A binder for this site on dynein light chain roadblock, a eukaryotic protein, has to cover nonpolar side chains on a beta sheet while also meeting the acidic, basic and polar groups around them. Burying the first kind is generally favorable, whereas taking water away from the others carries a cost unless they find new partners. All structures and binding effects described here are computed, not measured.

Target sequence: MAEVEETLKRIQSHKGVIGTMVVNAEGIPIRTTLDNSTTVQYAAVLHQLTVKAKSTVRDIDPQNDLTFLRIRSKKHEIMVAPDKEYLLIAIQNPCE

Starting minibinder, 63 residues: ETEAEALLRVLRRAFRVFKEDALRRGKDDPELVRRAARQFVALFAGEHPEVEEEALEFLREYQ

Modelled complex:
Amino acid sequence: MAEVEETLKRIQSHKGVIGTMVVNAEGIPIRTTLDNSTTVQYAAVLHQLTVKAKSTVRDIDPQNDLTFLRIRSKKHEIMVAPDKEYLLIAIQNPCE
Amino acid sequence: ETEAEALLRVLRRAFRVFKEDALRRGKDDPELVRRAARQFVALFAGEHPEVEEEALEFLREYQ
């Protein structure tokens, strides 16, 4: 079995992970691993999309709630996990 | 609830949701699950020690 150090070394050399951020109820990023301009841009559009996705799920079934949103595109895979008023947003390379 | 407490809560919830999704998609594909586990370690490394450790445990389970 590979050592944890060896596993982390492989992960570090892998280009499959772009970054993460945490966004509050107002669409403001409170935590990020990305540069500020990228963070603000992604937070704003993904917050708006998630609000719409939440309302869509409830409009279809008022007893349901959005728990997870996955967006797969040609260049990225974006995962959004809502928890109360916060969002965790993760951005990855879909080739991984 | 403080900002720090909310941060830990959302990170833990996100990891659980990402893990459940990976297990569902990789039901008969352990390589998919291993790749996801490696990605989760990278995603959560340096974010919070408790969530990072949970991600490492998941990776070890599927190596």

In the starting model, binder helix 1 lays Leu7, Val10, Leu11, Ala14, Val17 and Phe18 across a patch that includes target Val22, Phe68 and Leu88. Helix 2 sets Leu43 against target Val17 and Ala90. Each candidate is made from the running best, initially this design, and its replacements are carried forward only if it ranks higher.

Problem: What happens when binder Gly26, in helix 1, is changed to His?

Solution: Predicted binding is improved, and His26 joins the running best. Neither residue has a steady target contact, although packing appears elsewhere, between binder Glu3, Phe44 and Glu47 and target Ile30, Leu88 and Thr33, respectively. Replacing a flexible glycine may steady the helix, but no direct contact explains the gain.

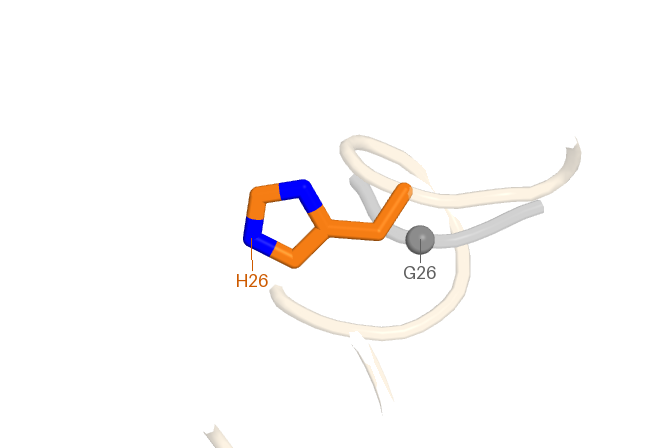
Gly26 to His, with no target residue near enough to draw; close-ups show old side chains in gray, new ones in orange and target residues in blue. In every panel, a dashed line is a polar contact in that particular model; the discussion ignores those that don't recur across predictions.

Problem: How does Val41 to Ile, in binder helix 2, fare?

Solution: It ranks far lower. Val41 rests against target Ile11, whereas the Ile variant cannot be placed on the target with confidence. There may be too little room for an extra carbon, though no reliable structure confirms this.

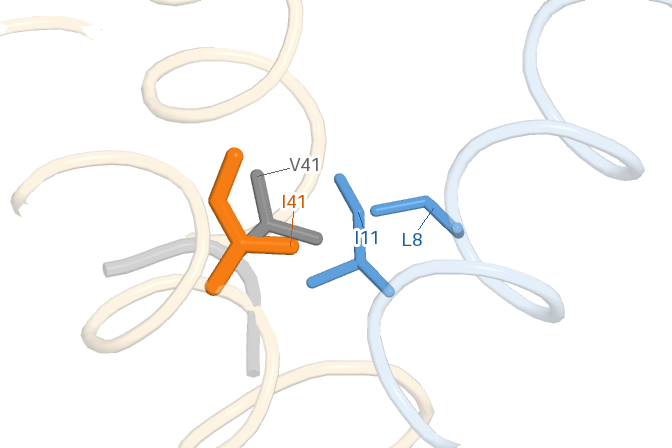
Val41 to Ile, with target Leu8 and Ile11.

Problem: What follows from Arg38 to Glu, a charge reversal in binder helix 2?

Solution: Predicted binding is essentially unchanged, so Arg38 stays. Arginine only grazes target Ile11, while glutamate packs against it and forms a salt bridge with target Arg10. Binder Glu47 also bonds to target Arg31, but the packing that arrived with His26 disappears, perhaps cancelling these gains.

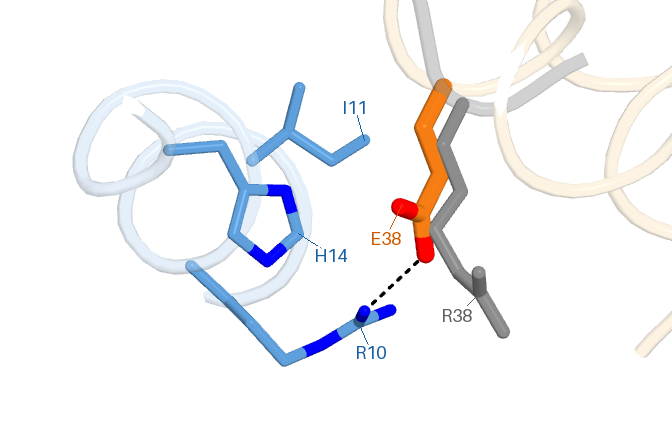
Arg38 to Glu, with target Arg10, Ile11 and His14.

Problem: Where does a candidate with Gln39 to Met, in helix 2, rank?

Solution: It ranks lower than the running best. Glutamine lightly touches target Gly16, Val17, Gln92 and Cys95, and methionine settles against Gln92. Elsewhere, binder His48 loses hydrogen bonds to target Thr20 and Arg31 as binder Glu47 gains them. This partly polar edge may prefer a side chain with a polar tip.

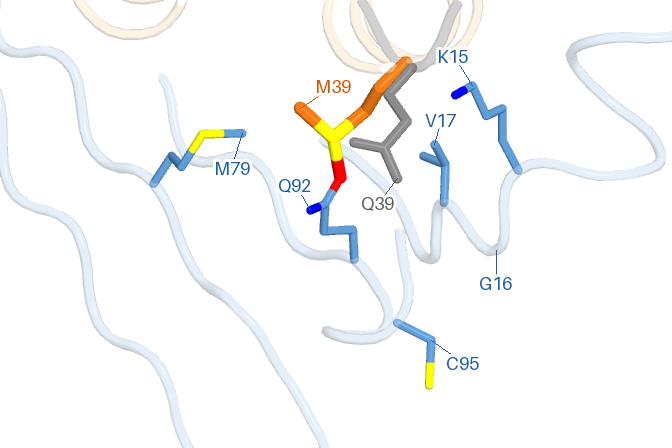
Gln39 to Met, with target Gly16, Val17, Gln92 and Cys95 among its neighbors.

Problem: What is the joint effect of Arg38 to Leu and Leu43 to Asp in binder helix 2?

Solution: The modelled interface deteriorates severely, leaving no trustworthy bound arrangement. Arg38 only skims target Ile11, but Leu43 sits against target Val17, Thr20 and Ala90. Burying a carboxylate there is a plausible cause, although this candidate cannot separate the two replacements.

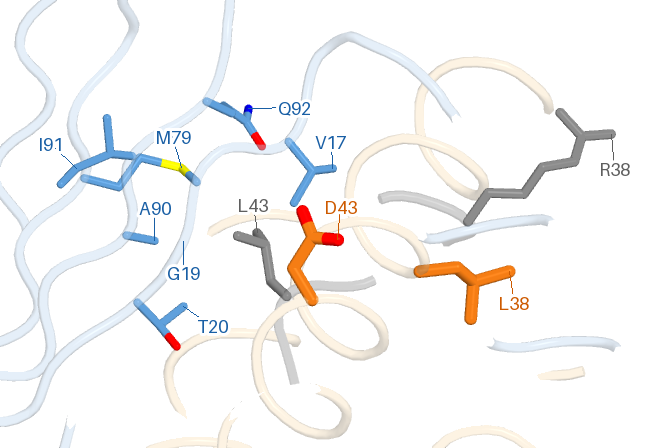
Leu43 to Asp and Arg38 to Leu, overlaid on the earlier pose, with target residues including Val17, Thr20 and Ala90.

Problem: How does the binder respond to Arg13 to Lys in helix 1 together with Ala42 to Leu in helix 2?

Solution: It ranks about level, and neither replacement is kept. Lysine preserves arginine's packing and salt bridge with target Asp83 and adds a hydrogen bond to the backbone of target Pro82. Leucine keeps alanine's contact with target Ile11 and trades target Val17 for Gln12. Both appear to do much the same job as their predecessors.

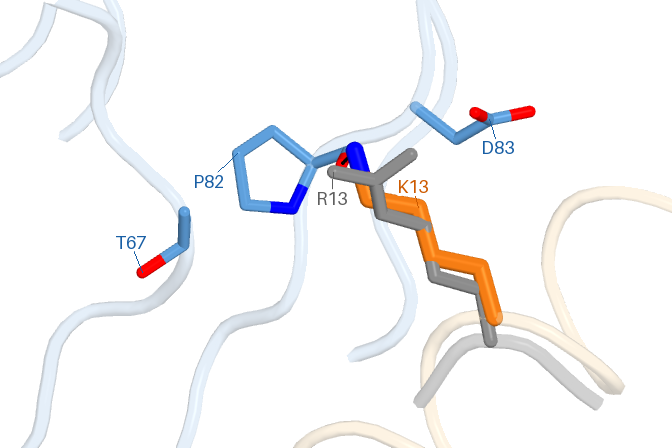
Arg13 to Lys, with target Thr67, Pro82 and Asp83.

Problem: What does Ala42 to Gly do in binder helix 2?

Solution: It is expected to leave affinity about the same, and alanine remains. Packing against target Ile11 and Val17 fades to a light touch, and the contacts that came with His26 are lost, while binder Gln39 closes on target Gln92. The alanine methyl group seems to contribute little overall.

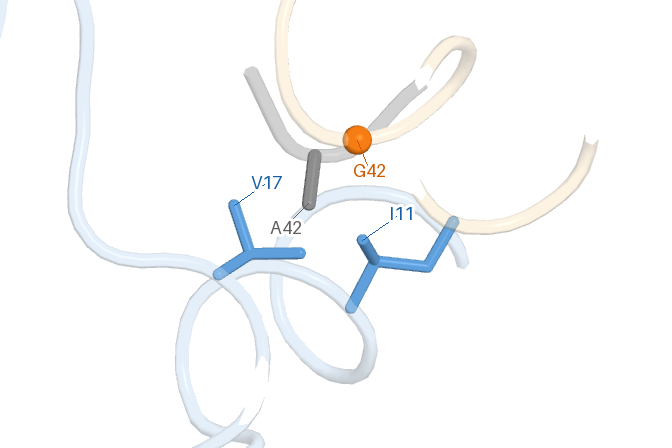
Ala42 to Gly, with target Ile11 and Val17.

Problem: What comes of combining Arg9 to Tyr in binder helix 1 with Arg38 to Lys in helix 2?

Solution: Predicted binding is greatly reduced. Arg9 lies against target Asp83 and Lys84 and forms a salt bridge with Asp83, which tyrosine merely brushes. Lys38, like arginine, hardly reaches target Ile11. The lost charge pair is the likelier cause, but the replacements are not tested separately and other contacts also change.

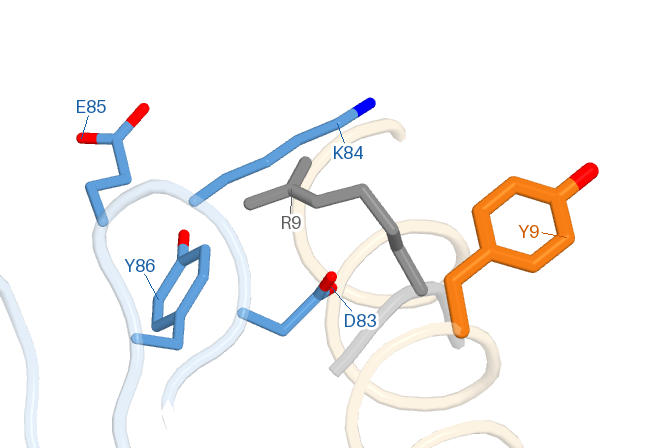
Arg9 to Tyr, with target Asp83, Lys84, Glu85 and Tyr86.

Problem: How does Ala14 to Ile, in binder helix 1, affect the interface?

Solution: The modelled interface deteriorates sharply. Alanine's methyl group lies directly on target Leu88, and with isoleucine no dependable complex emerges. The helix probably passes too close to the sheet here to admit a bulky, branched side chain.

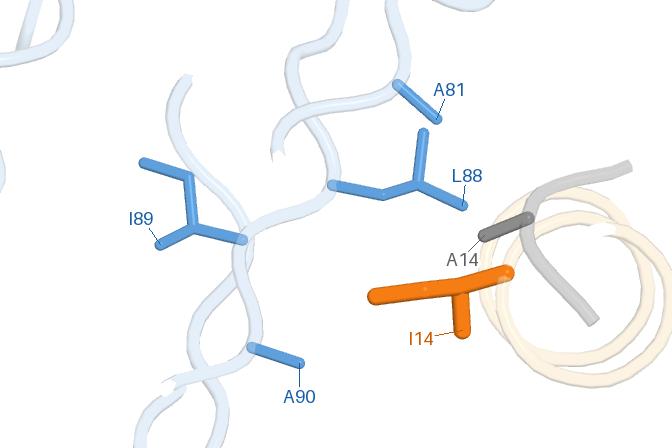
Ala14 to Ile, with target Ala81, Leu88, Ile89 and Ala90.

Problem: What is expected of Glu1 to Phe, at the binder's amino terminus?

Solution: It is expected to reduce affinity greatly. Glu1 sits near the like charge of target Glu85, so removing it might seem helpful, yet the Phe variant has no reliable placement. The contacts do not explain this result.

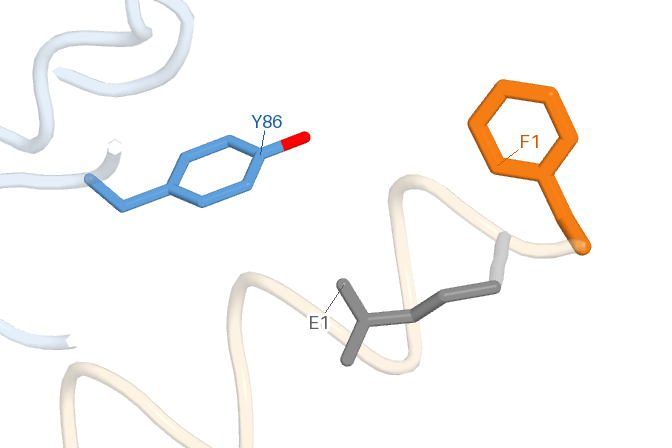
Glu1 to Phe, superimposed on the earlier pose, with target Tyr86.

Problem: How does a candidate with Val10 to His, in helix 1, compare with the running best?

Solution: It ranks much lower. Valine fits among target Val22, Asp83 and Tyr86, whereas histidine leaves the binder's position uncertain. A larger, more polar ring is probably a poor match for a space filled by a compact hydrocarbon.

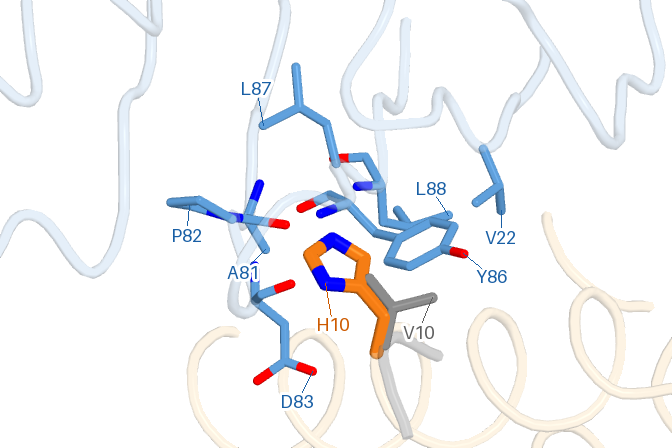
Val10 to His, laid onto the earlier pose, with target residues including Val22, Asp83, Tyr86 and Leu88.

Problem: What results from Ala6 to Asp, early in binder helix 1?

Solution: Predicted binding is strongly reduced. Alanine nestles against target Tyr86, and the Asp variant yields no convincing complex. Pressing a charge against that aromatic side chain, near an acidic stretch of the target, is likely to be costly.

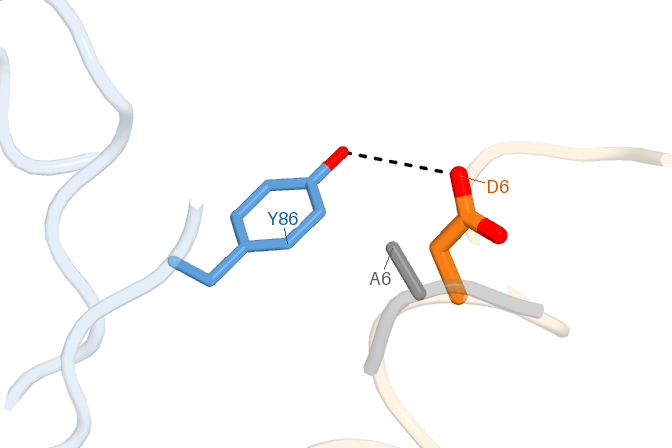
Ala6 to Asp, with target Tyr86.

Problem: What is the effect of Leu43 to Ser in binder helix 2?

Solution: The candidate ranks far lower and cannot be positioned reliably. Serine is presumably too short and polar to take over leucine's packing against target Val17, Thr20 and Ala90. This single replacement supports the suspicion that losing Leu43 also harms the earlier candidate containing Asp43.

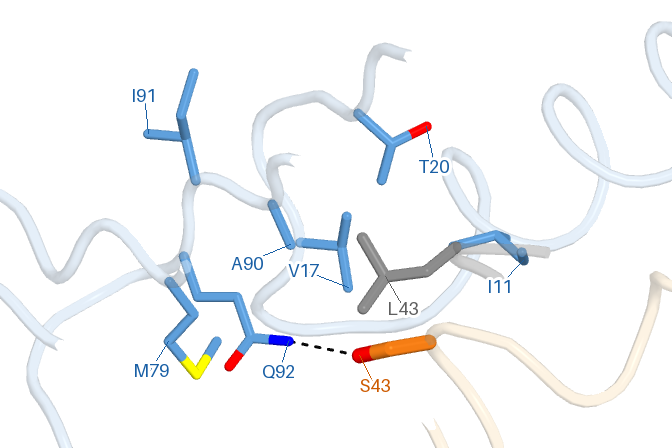
Leu43 to Ser, with target residues including Val17, Thr20, Met79 and Ala90.

Problem: How does Ala6 to Ser, in binder helix 1, turn out?

Solution: The modelled interface deteriorates badly. Alanine's contact with target Tyr86 gives way to an uncertain arrangement. Since serine is small and neutral, charge alone cannot account for both results at this position. Ser and Asp are each more polar than Ala and less favorable in a helix, and either property may matter.

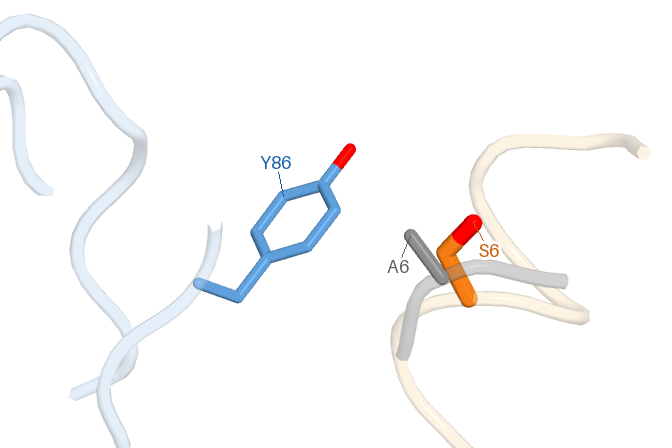
Ala6 to Ser, beside target Tyr86.

Problem: What happens with Glu47 to Met, in the loop after binder helix 2?

Solution: The modelled interface improves, and Met47 is carried forward. In the preceding running best, glutamate packs only against target Thr33. Methionine reaches target Thr20, Met21, Arg31 and Thr33 and makes a backbone hydrogen bond to Arg31. The binder shifts, giving up some packing at its Leu7, Arg25 and Leu43. A flexible, uncharged chain apparently fills this spot well enough to outweigh those losses.

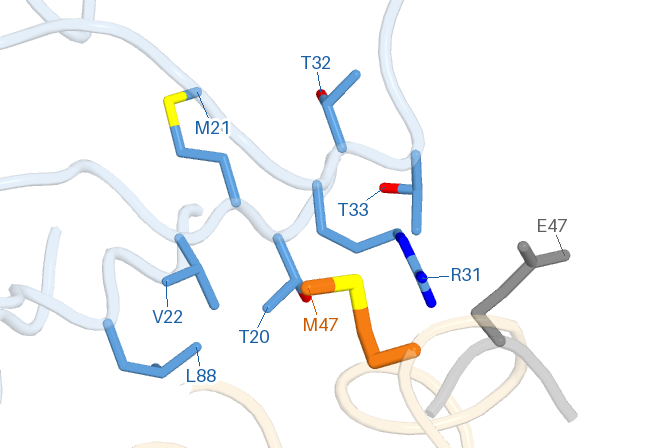
Glu47 to Met, with target residues including Thr20, Met21, Arg31 and Thr33.

Problem: What do Arg38 to Gln and Gln39 to Arg do together in binder helix 2?

Solution: The pair is expected to enhance affinity, and both enter the running best. In the shifted pose, Arg38 only grazes target Lys9 and Ser13, and Gln39 grazes target Val17 and Gln92. Now Gln38 rests on target His14, and Arg39 on target Val17 and Cys95. Binder His26 and Leu32 also gain contact with target Glu96. Closer packing along this edge may explain the gain, which cannot be assigned to either replacement alone.

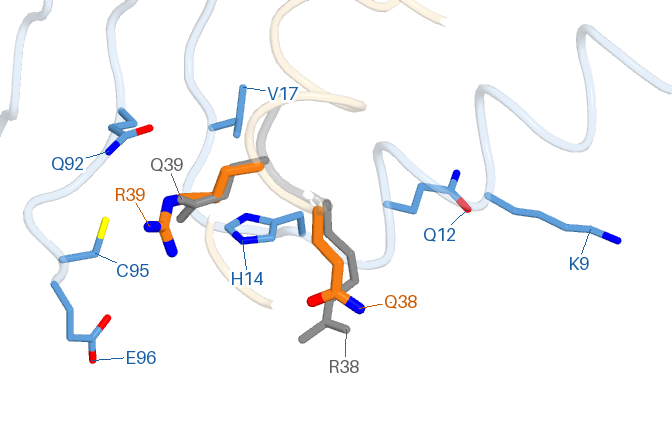
Arg38 to Gln and Gln39 to Arg, with target residues including His14, Val17, Cys95 and Glu96.

Problem: On this running best, what does Ala42 to Gly in helix 2 do?

Solution: Predicted binding is again about unchanged, so Ala42 is retained. Alanine packs against target Val17, whereas glycine only skims target Ser13, His14 and Val17. Binder Arg39 loses its contact with target Val17, but binder Gln38 and Val41 both gain target Ser13, which may compensate.

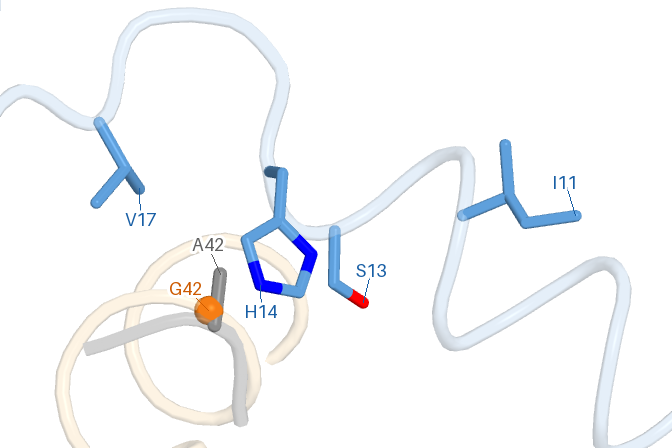
Ala42 to Gly, with target Ile11, Ser13, His14 and Val17.

Problem: How does the binder fare with Arg9 to Pro and Arg25 to Lys, both in helix 1?

Solution: It ranks far lower. Proline loses Arg9's salt bridge to target Asp83 and makes no steady contact. Lysine stays near the like charge of target Arg70 but lacks Arg25's packing there and its hydrogen bond to the backbone of target Glu96. Binder Glu3, Ala6 and Val10 also lose packing, consistent with proline distorting the helix, though either replacement could contribute.

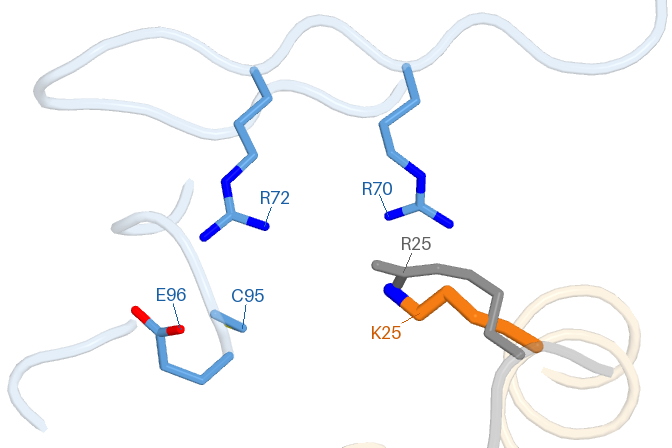
Arg25 to Lys, with target Arg70, Arg72, Cys95 and Glu96.

The best design overall carries Gly26 to His, Arg38 to Gln, Gln39 to Arg and Glu47 to Met. It ranks far higher than the start, and its interface is predicted with confidence.

Final sequence: ETEAEALLRVLRRAFRVFKEDALRRHKDDPELVRRAAQRFVALFAGMHPEVEEEALEFLREYQ

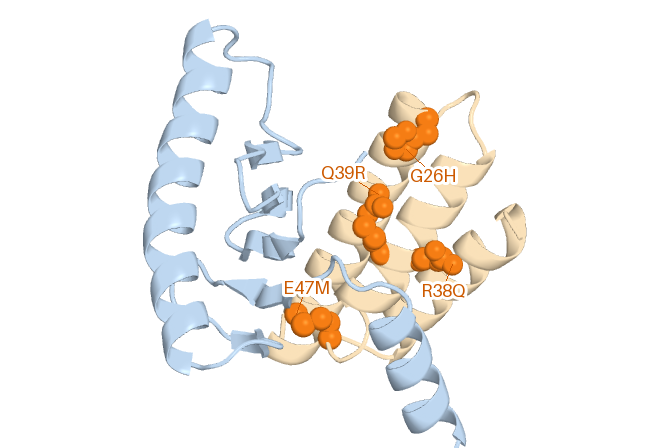
The whole final complex, with the target in pale blue, the binder in pale orange and side chains that differ from the start as orange spheres.

The predictions favor a closely fitted nonpolar core. On the binder, that means alanine at positions 6 and 14, facing target Tyr86 and Leu88, a compact valine at 10, and leucine at 43 against target Val17 and Ala90. Binder Leu7, Leu11, Val17 and Phe18 complete this surface, although no candidate tests them. At binder position 47, methionine is preferred to glutamate for packing beside target Thr20 and Arg31.

Around the core, the models favor positive side chains at binder positions 9 and 13 to pair with target Asp83, and they retain an untested salt bridge from binder Asp21 to target Arg70. The case for Arg9 rests on double replacements. Binder His26 is favored, as is the combination of Gln38 and Arg39 along the target's loops, while position 42 tolerates Gly and, alongside Lys13, Leu.

The predictions argue against polar replacements at binder positions 6, 10 and 43, extra bulk at 14 and 41, Met at 39 and Phe at 1. An added salt bridge at the rim does not by itself ensure better predicted binding.